# Reading a nanobody interface through its mutations

Our target was a bacterial type II toxin-antitoxin system toxin of the RelE/ParE family.

Target sequence: MQFSVRYAESLRAPPELLARAHEVLLDIAESLADVPATSGLWSAMRAGNAELNLGGWHFEYHVDHARHRIVVVGGKKLAGARTG

Starting nanobody, numbered sequentially along the chain rather than by an antibody scheme: QVQLQESGGGLVQPGGSLRLSCAASGFTFSNYYMYWVRQAPEKGLEWVSTIDPPDGKTYYKDSVKGRFTVSRDNAKNTLYLQMNSLKPEDAAQYYCAALEAEGGLRKIYRGQGTQVTVSS

Every structure and binding effect described here was predicted by computation, not measured.

## Round 1: Y35A+D52Y

We began with Y35A+D52Y, which was predicted to weaken binding greatly. In CDR1, Y35 had rested against the target's L32 and L41, while D52 in CDR2 only grazed target G40 and L41. The variant could not be placed reliably. Alanine may have left a hydrophobic patch uncovered, or the new tyrosine may have crowded it.

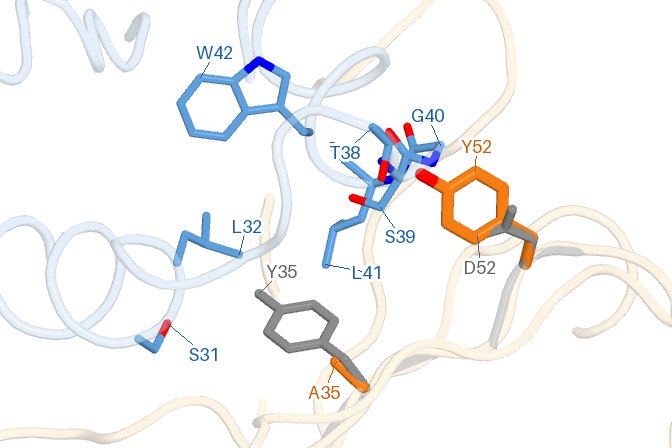
Y35A+D52Y laid onto the earlier pose, with old side chains gray, new ones orange, and target residues, including L32, G40 and L41, blue. Dashes in these pictures mark polar contacts in a single prediction; the text counts only contacts that most of the models share.

## Round 2: L99A+R106P

In CDR3, L99A+R106P was computed to be highly unfavorable. L99 had covered the target's L41, A44 and M45. R106 had hydrogen-bonded to the backbone of target A44 and paired its own backbone with target N49 and E51. No dependable pose emerged, but consider the chemistry: alanine offers little hydrophobic surface, and proline lacks the amide hydrogen used in backbone pairing.

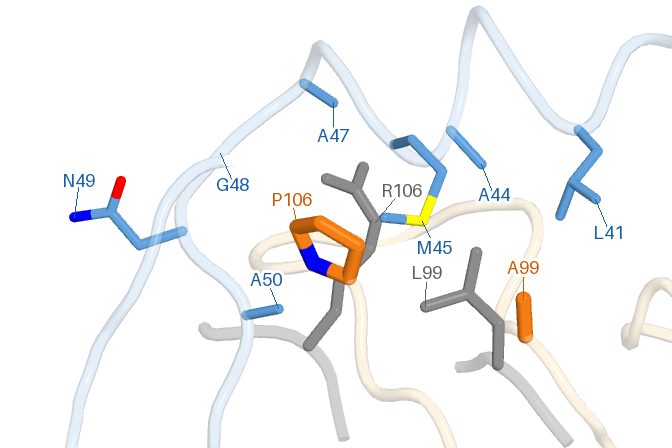
L99A+R106P beside target L41, A44, M45 and N49.

## Round 3: D52K+L105V

The prediction for D52K+L105V was strongly deleterious. Binder D52 had made little contact, whereas L105 in CDR3 had lain across the target's N49, A50, E51 and E60. With the new arrangement uncertain, we could only suspect that valine fell short of that surface or that lysine fitted poorly.

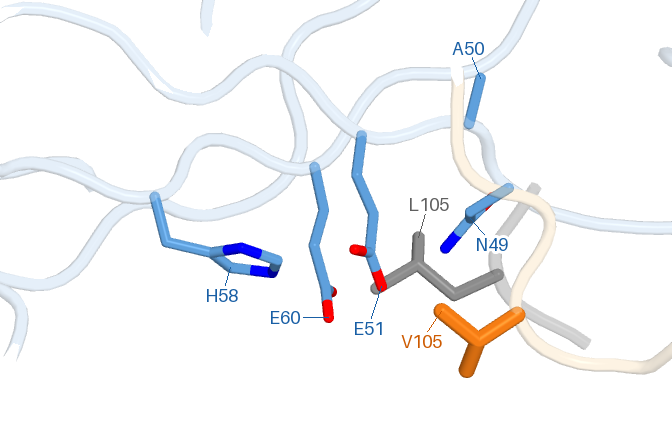
L105V with target N49, A50, E51 and E60.

## Round 4: P54G+K107L

Next came P54G+K107L, predicted to weaken binding. P54 in CDR2 had no lasting target contact, but K107 in CDR3 had leaned on the target's E51. Removing a positive charge beside that glutamate was a plausible cost, although there was no trustworthy pose to check.

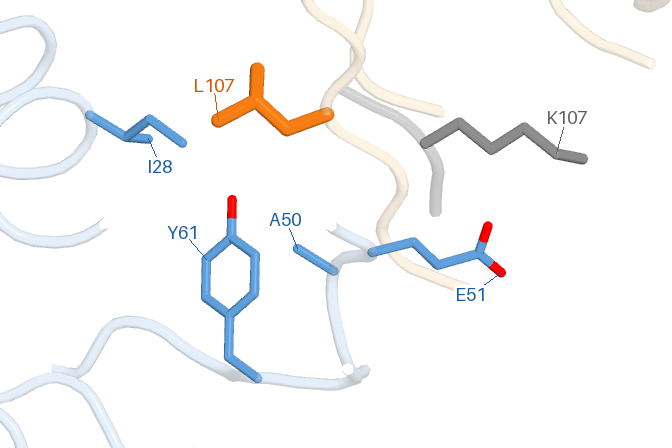
K107L near target I28, A50, E51 and Y61.

## Round 5: Y33T+T50Y

Y33T+T50Y was computed to be very unfavorable. In CDR1, Y33 had covered the target's G40, L41 and A44 and hydrogen-bonded to the G40 backbone. T50 in CDR2 had touched the same leucine. The variant found no convincing placement, perhaps because a ring added at one position could not replace the ring lost at the other.

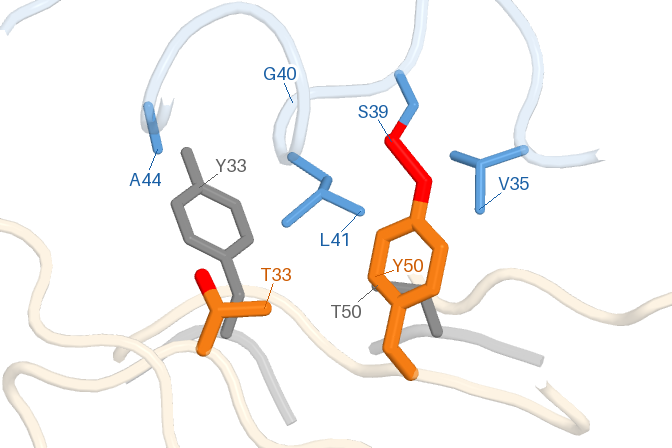
Y33T+T50Y around target G40, L41 and A44.

## Round 6: Y33F+L99V

Still working from the starting design, we came to Y33F+L99V, predicted to strengthen binding greatly. F33 lost the hydrogen bond but stayed against the target's G40, L41 and A44. V99 kept target L41 and released A44 and M45.

The neighbors shifted too. Binder Y35 left target L41 and hydrogen-bonded to S31, binder T50 also left L41, and binder R106 settled against target A44. A plain aromatic ring may have suited this largely nonpolar patch, but neither mutation was tested alone. Both were carried forward.

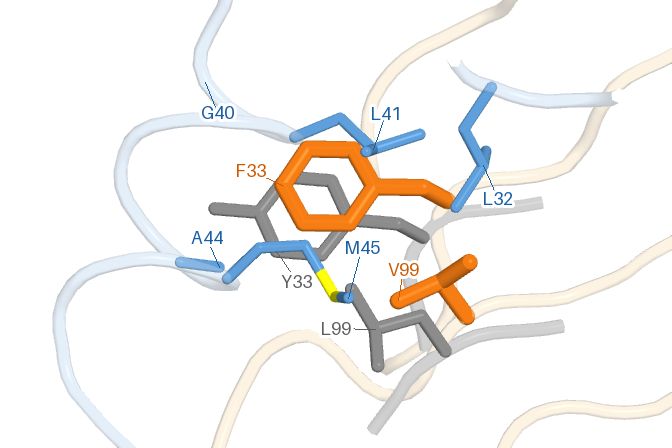
Y33F+L99V against target G40, L41, A44 and M45.

## Round 7: V99L+R106I

Against the best design so far, V99L+R106I was predicted to be beneficial, and we kept both mutations. The restored L99 reached the target's M45 as well as L41. I106 gave up arginine's hydrogen bond to target A44, but lay against M45, N49 and A50 and preserved the backbone pairing with N49 and E51.

Binder Y35 lost its hold on target S31, and binder K107 lost a salt bridge to target E51. Better hydrophobic coverage of the target's M45 may have outweighed these losses.

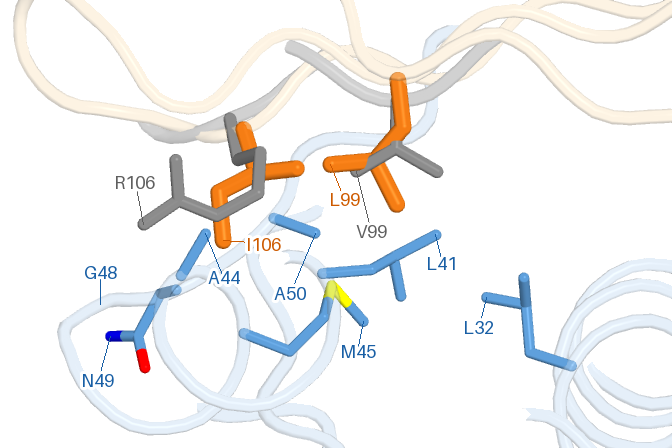
V99L+R106I with target L41, M45, N49 and A50.

## Round 8: F33A+K107T

F33A+K107T was predicted to weaken binding sharply. It removed the ring covering target G40, L41 and A44, along with the lysine beside target E51. Either loss could have mattered, and the modelled complex was too uncertain to say more.

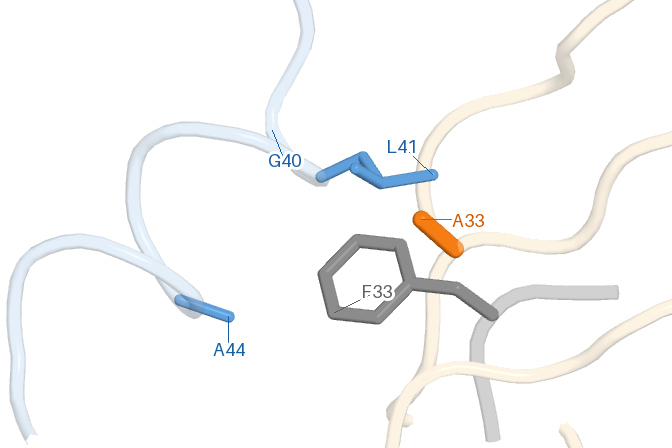
F33A facing target G40, L41 and A44.

## Round 9: L105N+I108L

The CDR3 pair L105N+I108L was computed to be strongly unfavorable. Where L105 had spanned the target's N49, E51 and E60, asparagine merely brushed N49. Binder position 108 exchanged several glancing contacts for a firmer one with target L32. Binder Y35 gained target S31, and binder Y59 hydrogen-bonded to the backbone of target T38. Apparently these gains did not compensate. Notice that even polar residues have carbon segments on which a leucine can rest.

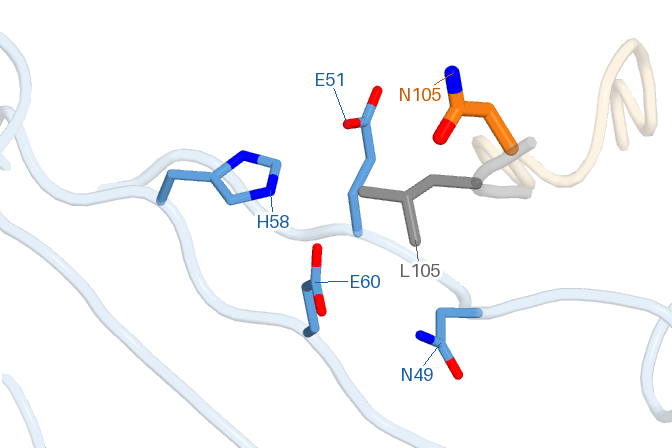
L105N over target N49, E51, H58 and E60.

## Round 10: Y35F+L105I

Y35F+L105I, though chemically conservative, was predicted to be highly deleterious. F35 retained contact with target L32, but I105 held only target E51, losing N49 and E60. Binder Y59 picked up target T38, while binder framework residue L45 lost target S31. Isoleucine branches closer to the backbone than leucine, which may have given it the wrong shape here, though the missing hydroxyl could also have counted.

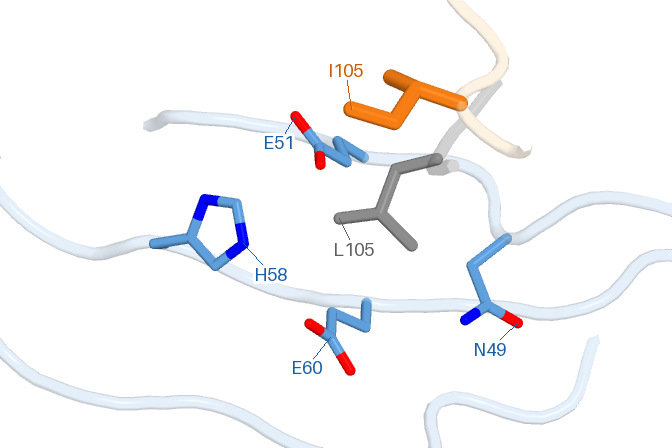
L105I beside target N49, E51, H58 and E60.

## Round 11: L99V+I108V

Shortening two CDR3 side chains with L99V+I108V was predicted to weaken binding substantially. V99 lost the target's M45, and V108 settled on target I28, giving up a light touch on M45. Binder Y35 regained its hydrogen bond to target S31, and the backbone of binder L45 bonded to target E30.

Recall that L99V was part of the favorable pair in round 6. The cost here might therefore have come from I108V, or from trimming both side chains around the same methionine.

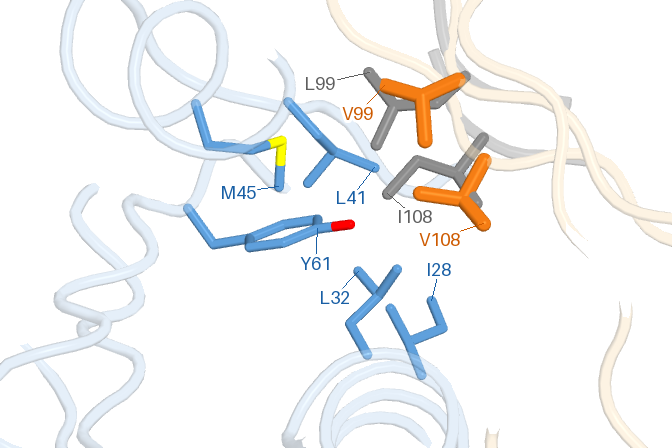
L99V+I108V among target I28, L32, L41 and M45.

## Round 12: D52Y+I106L

D52Y+I106L was computed to be very unfavorable. I106 had fitted against target M45, N49 and A50, and the variant gave no reliable pose. Leucine may have supported the backbone pairing less well, although arginine had managed it without isoleucine's branching. Alternatively, tyrosine may have been too bulky near target G40 and L41, as suspected in round 1.

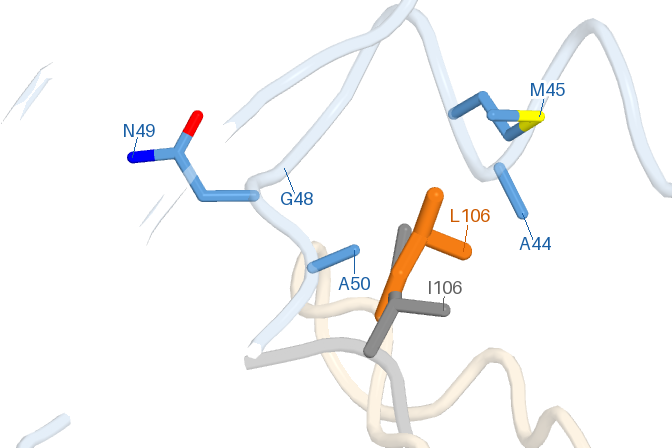
I106L near target M45, N49 and A50.

## Round 13: Y59N+I106Y

With Y59N+I106Y, binding was predicted to weaken greatly. Y106 kept the backbone pairing and added contact with target G48, and binder T50 regained target L41. In CDR2, however, N59 hardly reached the target's P36 and S39, where tyrosine had rested. Aromatic rings sit well against proline, so that loss seemed the likelier cause.

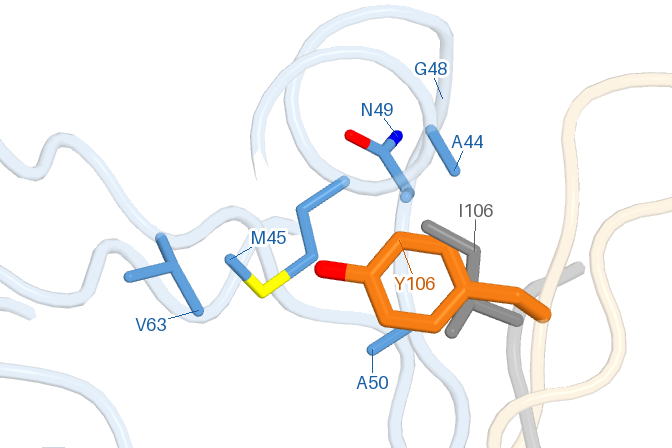
I106Y with target M45, G48, N49 and A50.

## Round 14: T50S+L105I

T50S+L105I was predicted to be strongly deleterious. Binder position 50 made only faint contact before and after, though binder Y59 slipped off target P36. I105 again kept target E51 while losing N49 and E60. Seeing this with a different partner mutation reinforced the case for leucine.

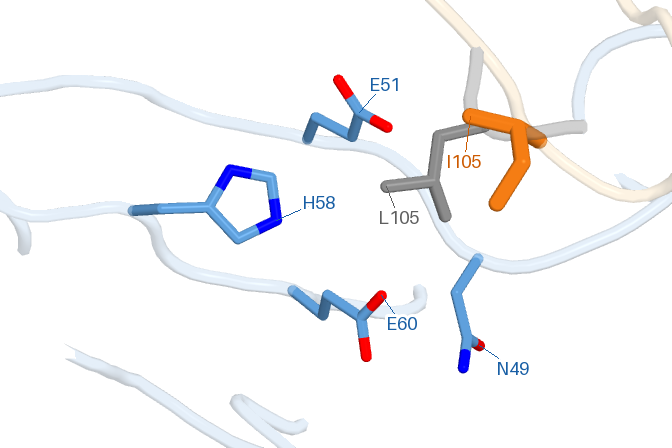
L105I against target N49, E51, H58 and E60.

## Round 15: P54G+E100Q

P54G+E100Q was computed to be favorable and became the best design so far. Neither position made lasting contact with the target, before or after, and binder L105 lost target E51, so the contacts did not explain the gain. Glycine might have relaxed CDR2, or removing a CDR3 negative charge might have suited a site with several acidic residues. Since P54G also appeared in round 4, suspicion there fell more heavily on K107L.

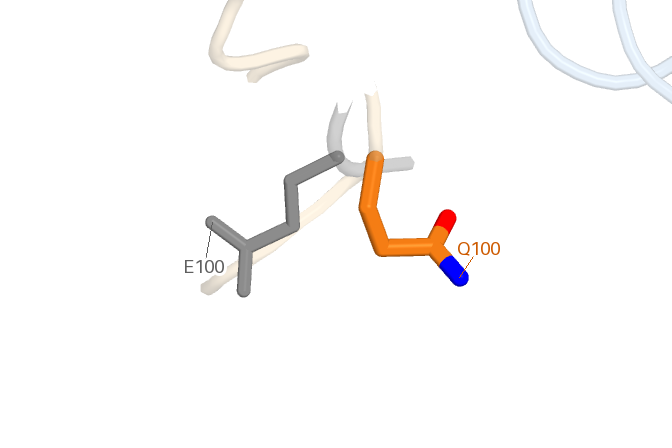
E100Q, with no target residue near enough to be drawn.

## Round 16: I106R+I108Y

I106R+I108Y was predicted to weaken binding severely. R106 maintained the backbone pairing but no longer nestled against target G48 and N49. Binder position 108 moved from target M45 to I28, while binder L105 recovered target E51. As in round 11, poorer coverage of the methionine was one possible explanation.

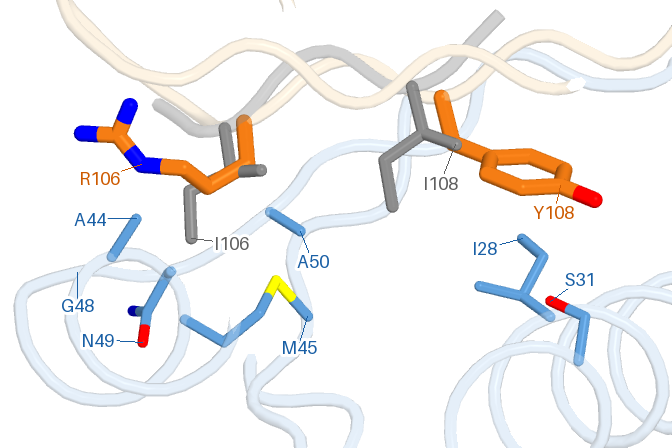
I106R+I108Y around target I28, M45, G48 and N49.

## What this target wants from a binder

The best design overall carried Y33F+P54G+E100Q+R106I and was predicted to bind far more strongly than the start, with a confidently modelled interface.

Final sequence: QVQLQESGGGLVQPGGSLRLSCAASGFTFSNYFMYWVRQAPEKGLEWVSTIDPGDGKTYYKDSVKGRFTVSRDNAKNTLYLQMNSLKPEDAAQYYCAALQAEGGLIKIYRGQGTQVTVSS

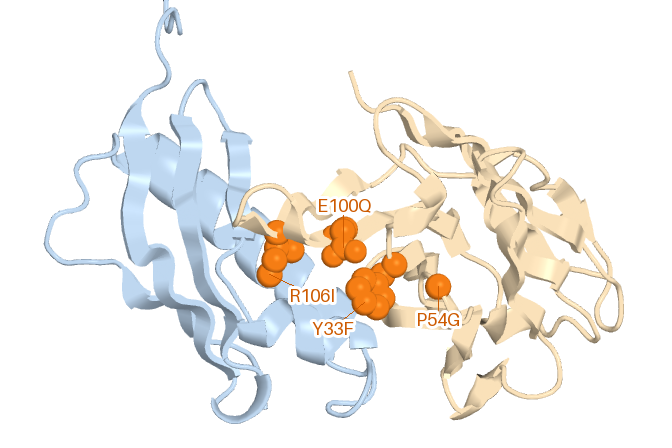
The whole final complex, with the target pale blue, the binder pale orange, and side chains that differ from the start as orange spheres.

So what did the predictions favor? First, nonpolar cover for the target's helical surface at L32, L41, A44 and M45, supplied by the binder's aromatic F33 and Y35 and aliphatic L99, I106 and I108. Second, backbone pairing from binder position 106 to target N49 and E51, flanked by a leucine at 105 and a lysine at 107 that finally formed a salt bridge with target E51. Third, the binder's W47 and Y59 rings lay around target P36, while its framework V37 and L45 met target S31, although of these four only Y59 was varied.

The predictions disfavored variants that stripped rings from binder positions 33, 35 or 59, enlarged 52, put proline at 106, or replaced L105, K107 or I108. Because mutations came in pairs, these remained inferences about individual positions. Across the series, well-fitted hydrophobic contact appeared to count for more than an extra hydrogen bond.